# Nanobody mutations at an interface with aminodeoxychorismate synthase component 2

The target was aminodeoxychorismate synthase component 2 from Hyphomicrobiales.

Target sequence: MIVVIDHYDSFVETLARYVREAGHETRIINQDDVSAGDVVALNPDGIILSPGPGGPENTGVSMPLINLLDGRVPILGVCLGHLALAAAYGGTVTRAREPMHGKSAPISHEGGTLFSNMPNPFNAGRYHALIVSDLPACMSATAHSGNGEIMGLTHRSAPLYGVQFHPESVLTPQGRCIVTNFLARTHPSKNIHPAARA

Starting nanobody, numbered sequentially along the chain: QVQLQESGGGLVQPGGSLRLSCAASGRIFSNNAMSWFRQAPGKEREFVATAGRYGDRTFYADSVQGRFTVSRDNAKNTVYLQMNSLKPEDTAVYYCAILEISEGRGLYAYWGQGTQVTVSS

In silico complex, binder last:
């Protein structure tokens, strides 16, 4: 089961639909309806942190949840969720030099897990006034705008991924590929050999 | 009907150990994670530990990490909480729980009656 944390996002159902179309059971939970412990007790195979208004301090359960999970459950943060993921690990969130209000823009990427089979560059929809300006040492940038702004990030040793752009936007024609690449990092646990870490 | 029954609580000295058990009924046990929560007087209920439905994926609150171990026996429909190096701060009623989410974003929880753990000299 994939849990989508809803930060009061008008299009969260599109993200959830992409997950269901990829063959994964999906549940949407509002950021203010649960505790971090409640989400962990649901035992999700992966988590998607939705877009939404405001900054990472306005993400309800998401910051405590990121801390409680401690990198042991795959996370994809989208826009506001990307900001929350970076902030939870000590990254700096600031105003963008070029705020975007629903524009298609080219994104360059470093390849790797999330960008497997993606064109380079590719066009993406961007709807943000905030960016990640500085990453902590445990994270690296995986994508950039034409002006060098961070558009994607990953944790160096845990399956944690963020994108500043909107894979669910009609302005991001290959956006399903991003979601599918993330879901490939989510594996249901099995009780055949419970030493899954070995 | 889902029924959860905790046992194994009691009075213990600081540094001591207890093992809690929670027996479940019905098919909901095999399809869900089993979790432990606790509630101290005057405080909100807090997450302690969870074991995934296969017993392979465990999570712990920071306050108990390294001291508590959750496990489950699916043949007996039972989850266990081994509590070592107990501290006065661990004093609470401990609840076994199964959390589910319904279509339409509803969260449901099945709670046991709770078992008291008191850590006092």
């Amino acid at each position: 089961m994939i849990v989508v944390i809803d930060h009061y996002d008008s299009f969260v159902e599109t993200l959830a639909r992409y997950v269901r179309e990829a063959g994964h059971e999906t549940r949407i939970i509002n950021q203010d309806d649960v505790s971090a412990g409640d989400v962990v007790a649901l035992n999700p195979d992966g988590i998607i942190l939705s877009p939404g208004p405001g900054g990472p301090e306005n993400t309800g359960v998401s910051m405590p949840l990121i801390n409680l999970l401690d990198g042991r459950v795959p996370i994809l943060g989208v826009c506001l969720g990307h900001l929350a993921l970076a902030a939870a690990y000590g990254g700096t969130v600031t105003r963008a030099r070029e705020p975007m209000h629903g524009k298609s823009a080219p994104i360059s990427h470093e390849g790797g897990t999330l960008f497997s089979n993606m064109p380079n560059p590719f066009n993406a929809g961007r709807y943000h006034a905030l960016i990640v300006s500085d990453l902590p040492a445990c994270m690296s940038a995986t994508a950039h705008s034409g002006n060098g702004e961070i558009m994607g990030l990953t944790h160096r040793s845990a399956p944690l991924y963020g994108v500043q752009f909107h894979p669910e936007s009609v302005l991001t024609p290959q956006g399903r590929c991003i979601v599918t690449n993330f879901l490939a990092r989510t594996h249901p646990s099995k009780n055949i050999h419970p030493a899954a870490r070995a | 009907q889902v029924q959860l029954q905790e046992s194994g609580g009691g009075l213990v000295q600081p540094g001591g150990s207890l093992r809690l058990s929670c027996a479940a009924s019905g098919r909901i046990f095999s399809n869900n994670a089993m979790s432990w929560f606790r509630q101290a007087p005057g405080k909100e209920r807090e997450f302690v530990a969870t074991a995934g439905r296969y017993g392979d994926r465990t999570f712990y609150a920071d306050s108990v990490q390294g001291r508590f171990t959750v496990s489950r026996d699916n043949a007996k429909n039972t989850v266990y909480l081994q509590m070592n190096s107990l501290k006065p701060e661990d004093t609470a009623v401990y609840y076994c729980a199964i959390l589910e989410i319904s279509e339409g974003r509803g969260l449901y929880a099945y709670w046991g009656q709770g078992t008291q753990v008191t850590v006092s000299s």

Every structure and outcome described here was computed, and none was measured experimentally.

## Binder position 35 and target A41

The first design combined S35K in the binder's CDR1 with Y54V in CDR2. S35 had grazed target A41, while Y54 had no persistent contact. The design ranked far lower than the starting nanobody and could not be placed reliably on the target. A long, charged lysine may have been hard to fit beside A41, although the two mutations could not be separated.

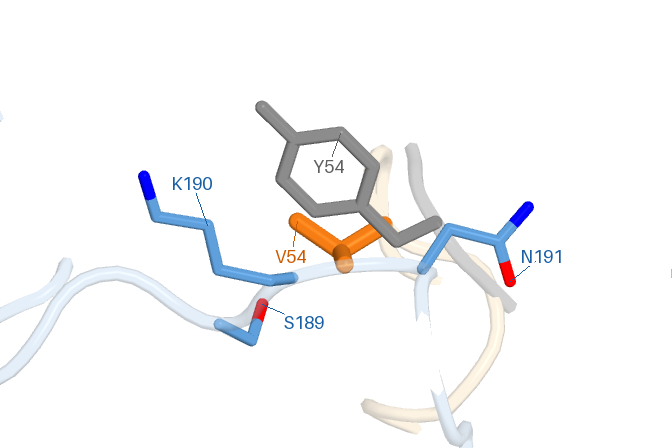
Y54V, overlaid on the earlier pose near target S189, K190 and N191, with the old side chain gray, the new one orange and target residues blue. Dashes in these pictures mark polar contacts in a single prediction; the text follows the consensus of the predictions, so the two can differ.

The next design paired S35Q, again beside target A41, with L99N in CDR3, where leucine had rested against target D38 and A41. It too ranked far below the start, with no dependable binding geometry. Glutamine may have crowded A41, and asparagine would have put a polar group where leucine supplied nonpolar packing.

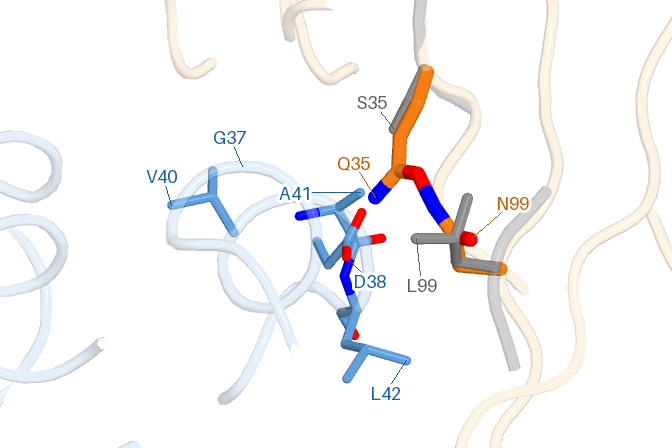
L99N and S35Q, overlaid on the earlier pose near target D38, V40, A41 and L42.

S35V was then tried with S102N, which replaced a CDR3 serine in slight contact with target R27. The ranking fell steeply, and the position of the nanobody became uncertain. Three different replacements of S35 had now accompanied large drops, suggesting that its small size or its hydroxyl mattered, though each had come with another mutation.

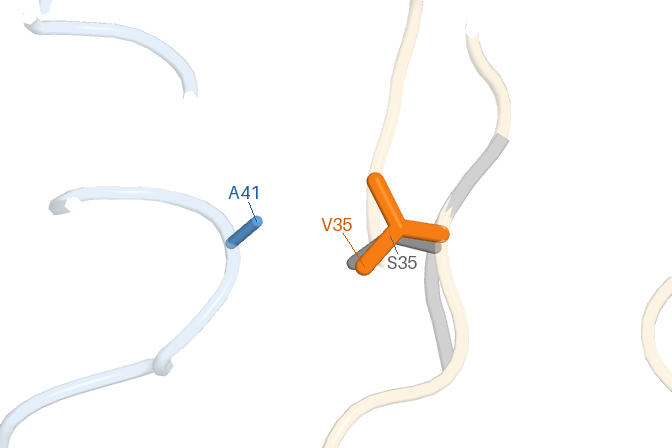
S35V beside target A41.

## CDR2 and CDR3 contacts

D56V and R105L exchanged two charged binder residues for hydrophobic ones. D56 had brushed target S189 and K190, and R105 had no regular partner. This design ranked far lower than the start. The nanobody shifted on the target, and neither new side chain found a lasting contact. Losing charge near K190 may have contributed, but such sparse contacts did not explain so large a drop.

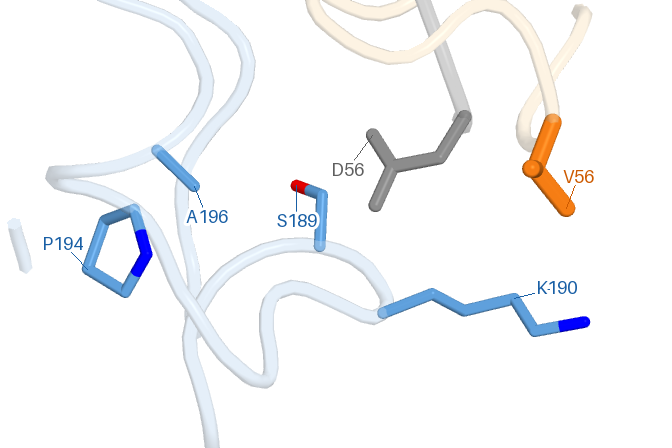
D56V near target S189, K190, P194 and A196.

F59E and L107F altered two nonpolar contacts. In CDR2, F59 had lain against target V40, L69, R72 and V73, while L107 in CDR3 had met target D38 and L42. The pair ranked far lower, and no convincing complex emerged. Although glutamate could in principle pair with R72, it would be a poor match for the surrounding valines and leucine. The larger ring at 107 may also have fitted badly.

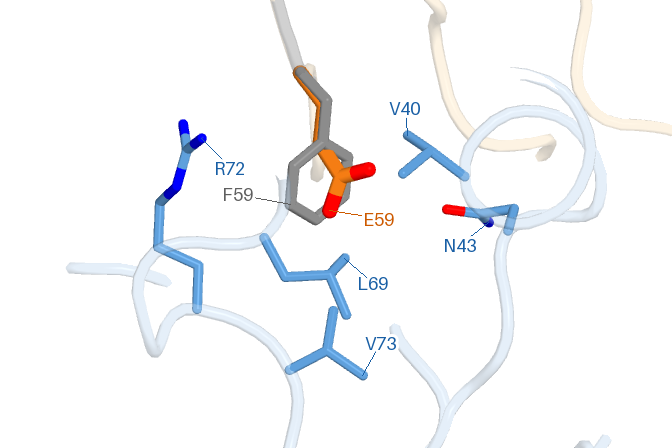
F59E, overlaid on the earlier pose near target V40, L69, R72 and V73.

Another design joined R57K to L107P. Binder R57 had formed a salt bridge with target D45 and a hydrogen bond to the backbone of P44, and L107 had contacted D38 and L42. The result was a far lower rank, without a well-defined placement. Lysine preserved the positive charge, so proline was the likelier cause, since it both shortens the side chain and constrains the loop backbone.

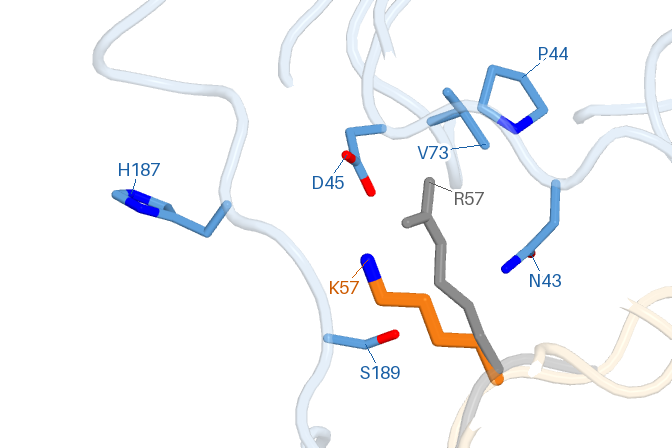
R57K, overlaid on the earlier pose near target N43, P44, D45, H187 and S189.

R57K, at the position facing target P44 and D45, was next combined with R105N, at a position without steady contacts. This design ranked higher than the start and became the best design so far. K57 kept the D45 salt bridge, made a backbone hydrogen bond with target N43, bonded to the backbone of H187 and leaned on S189. N105 remained free.

Elsewhere, binder S35 gained a hydrogen bond to the backbone of target A41, and framework D62 formed a salt bridge with target R72. Framework F47 traded target L68 for A41, and T50 in CDR2 loosened its contact with V40. Lysine may have let the nanobody settle more closely around A41, though R105N could have contributed. Both mutations were carried forward.

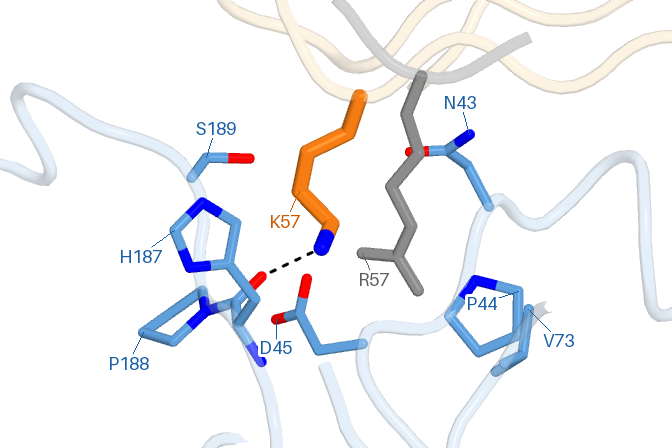
R57K among target N43, P44, D45, H187 and S189.

## Around target residues 38 to 45

On this new background, T50M was paired with L99K. Binder T50 had lightly touched target V40, A41 and N43, and L99 had covered D38, A41 and L42. The design ranked far lower than the best so far and lacked a reliable pose. Any attraction between lysine and D38 was apparently insufficient. As with L99N, a polar group may have suited A41 and L42 poorly, and methionine may have been too large at 50.

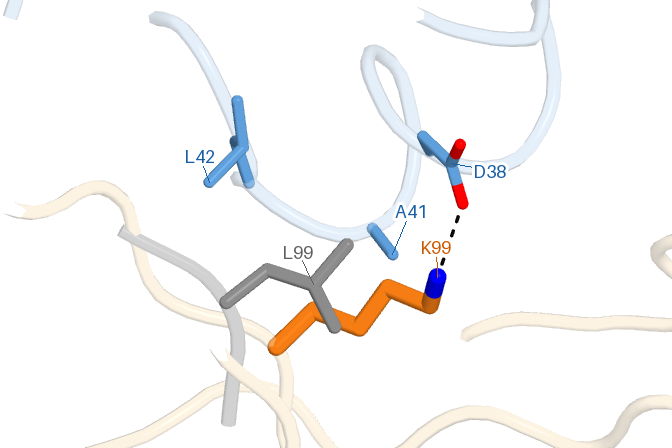
L99K near target D38, A41 and L42.

A33P and S35H both changed CDR1, where A33 had sat against target N43 and S35 had hydrogen-bonded to the backbone of A41. A far lower ranking followed, with the binding geometry unresolved. Histidine probably could not reproduce the short reach of the serine hydroxyl, and proline may have distorted the neighbouring backbone.

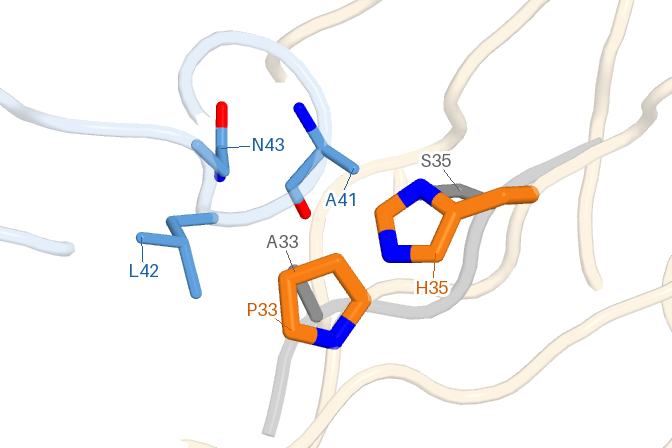
A33P and S35H near target A41, L42 and N43.

Y54N and K57N introduced two asparagines into CDR2. Y54 had by now come to rest on target S189, and K57 had engaged N43, D45, H187 and S189. The design ranked about level with the best so far, which was retained. In a shifted pose, N54 had no stable partner and N57 only skimmed target R72. The binder lost its S35–A41 hydrogen bond, F47–A41 contact and D62–R72 salt bridge. In exchange, F47 returned to target L68, T58 made a backbone hydrogen bond with R72, and I101 reached M1. These gains may have offset the losses, so the D45 salt bridge appeared dispensable in this arrangement.

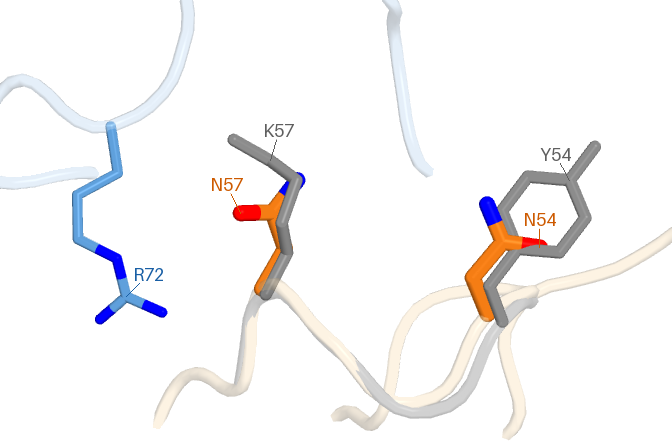
K57N and Y54N near target R72, with the old binder overlaid on the new pose.

T50A shortened the binder threonine bordering target V40, A41 and N43. It came with I101F in CDR3, where isoleucine had nestled against target R27, I29 and L42 and made a backbone hydrogen bond with R27. Together they ranked far lower, and the complex could not be modelled with confidence. A rigid ring may not have fitted the space occupied by isoleucine, while alanine removed a hydroxyl close to the target.

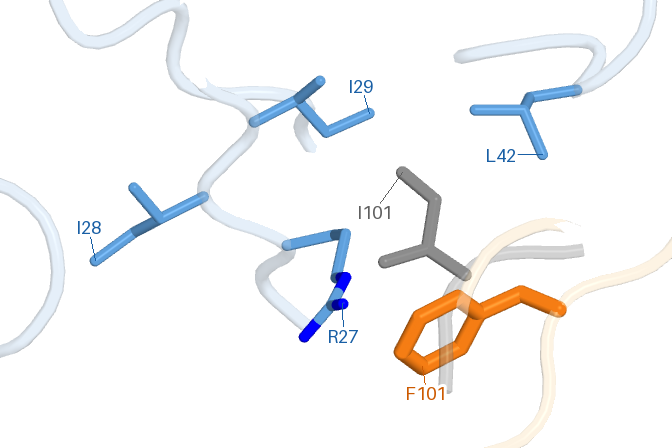
I101F near target R27, I28, I29 and L42.

## The CDR2 edge and its neighbours

N32Y changed a CDR1 residue with no sustained contact, and K57R restored arginine at the position engaging target N43, D45, H187 and S189. The design ranked lower than the best so far. Y32 found no partner, while R57 kept the bonds to N43, D45 and H187 and added the P44 backbone. Binder F47 regained target L68, and S102 and N105 bonded to R27 and I28, respectively. However, the S35–A41, F47–A41 and D62–R72 contacts that had arrived with lysine all disappeared. This supported the idea that lysine seated the nanobody better than arginine, although N32Y remained a possible cause.

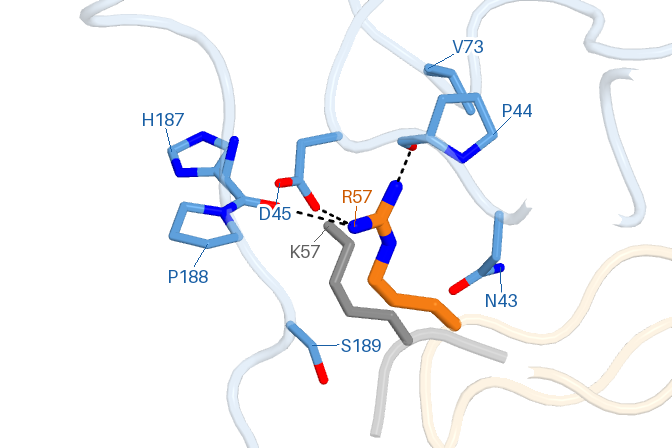
K57R among target N43, P44, D45, H187 and S189.

R53H and D56Q neutralised two CDR2 charges. R53 had no consistent contact, and D56 lay at the fringe of target S189. This combination ranked lower. H53 stayed unengaged, Q56 reached target I192, and K57 added contacts with N43 and the P44 backbone. The added contacts did not account for the decline, which may have reflected lost electrostatic attraction.

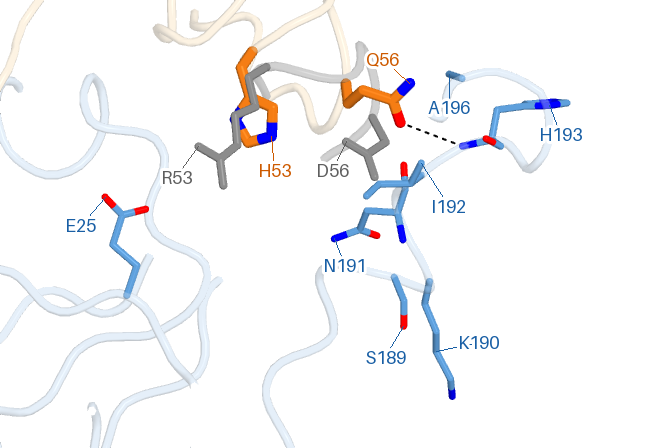
D56Q and R53H near target E25, S189, K190 and I192.

R53I, at the same unengaged position, was combined with L107R, where leucine now touched target I29 and D38. The design fell far down the ranking and had no trustworthy placement. Despite the nearby D38, arginine offered no evident benefit. Together with the phenylalanine and proline variants, this suggested that the shape of leucine mattered at 107.

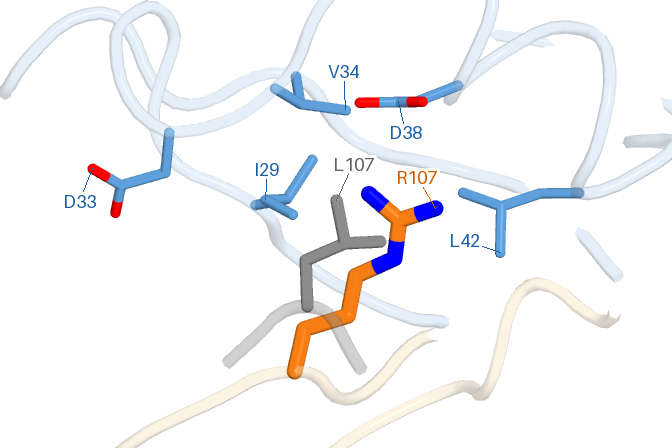
L107R, overlaid on the earlier pose near target I29, V34, D38 and L42.

Y54L replaced the binder ring lying on target S189, and F59Y added a hydroxyl to the ring against V40, L69 and R72. Their design ranked lower than the best so far. L54 only grazed target K190, and Y59 kept V40 and R72 but exchanged L69 for V73. Binder L107 lost D38, although T50, S102 and N105 gained contacts with target V40, R27 and I28, respectively. The hydroxyl may have been unwelcome near nonpolar L69, but Y54L could also have played a part.

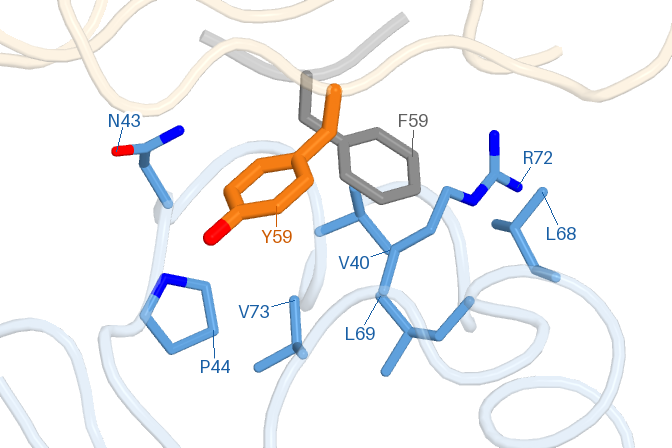
F59Y among target V40, L69, R72 and V73.

## CDR3 positions 105 to 107 and CDR2 position 57

N105R and G106R placed adjacent arginines at CDR3 positions that had no lasting contacts. The design ranked higher and became the best design so far. R105 formed salt bridges with target D6 and E13 and lay against E13 and I28. R106 only brushed target I29, while L107 gained V34. Arginine at 105 had been unengaged in the starting nanobody, so replacing the flexible glycine may have helped direct it toward the acidic residues. The lysine at 57 could also have been required. Both mutations were kept.

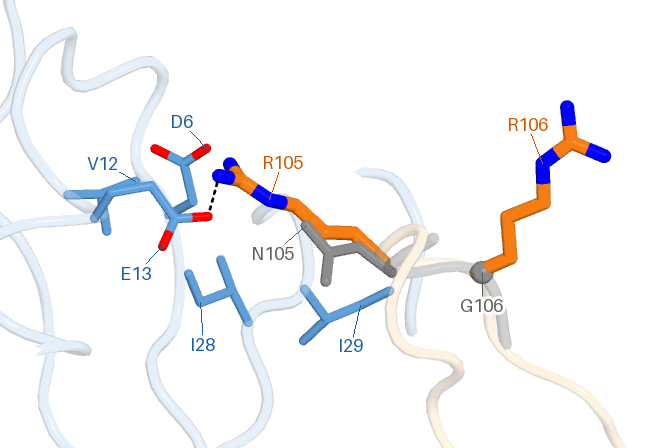
N105R and G106R near target D6, E13, I28 and I29.

K57N was then combined with L107V. Binder K57 had retained its contacts with target N43, D45, H187 and S189, and L107 had rested on V34 and D38. The design ranked far lower than the best so far, and its pose was indeterminate. Because K57N had been tolerated alongside Y54N, the shorter valine was the stronger suspect, though the CDR3 background had also changed.

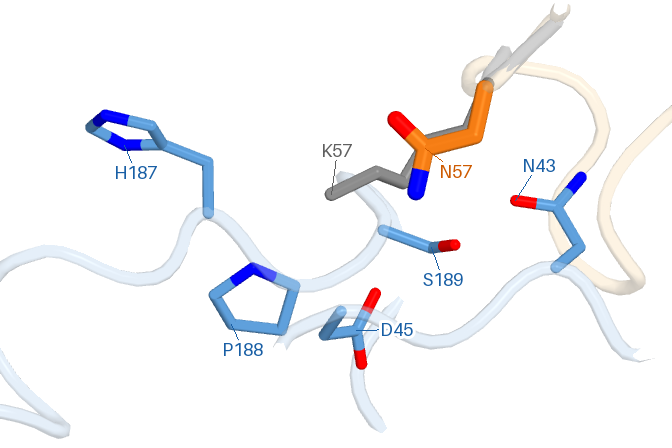
K57N, overlaid on the earlier pose near target N43, D45, H187 and S189.

## The interface as a whole

The best design overall was the one produced by N105R and G106R. It ranked far higher than the start and had a confidently predicted interface. Since position 105 had returned to arginine, its only net mutations were R57K and G106R.

Final sequence: QVQLQESGGGLVQPGGSLRLSCAASGRIFSNNAMSWFRQAPGKEREFVATAGRYGDKTFYADSVQGRFTVSRDNAKNTVYLQMNSLKPEDTAVYYCAILEISEGRRLYAYWGQGTQVTVSS

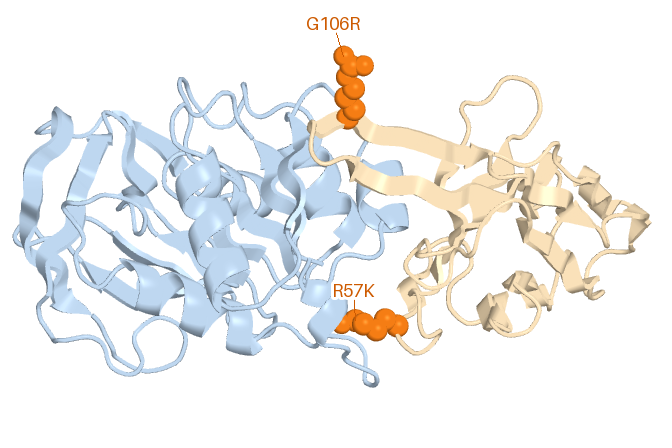
The whole final complex, with the target pale blue, the binder pale orange and side chains that differ from the start as orange spheres.

The predictions favoured close, largely nonpolar packing on the target helix spanning G37 to L42. Small binder residues A33, S35 and T50 fitted around target A41 and N43, with S35 and T50 bonding to the A41 backbone. Phenylalanines at binder positions 37, 47 and 59 covered target G37, V40, A41 and L69. Aliphatic L99, I101 and L107 met target I29, V34, D38 and L42.

Around this core, the predictions favoured complementary charges. Binder K57 paired with target D45, and R105, with R106 beside it, paired with D6 and E13. Binder R53, D62 and E103 formed further salt bridges with target E25, R72 and R27, respectively, while Y54 and D56 contacted S189.

Because mutations always came in pairs, individual preferences remained inferences. The predictions argued against enlarging S35, placing polar or charged residues at 59 or 99, introducing a ring at 101, replacing L107, or removing the charges at 53 and 56. They favoured preserving the core and placing positive side chains within reach of the acidic residues at its edges.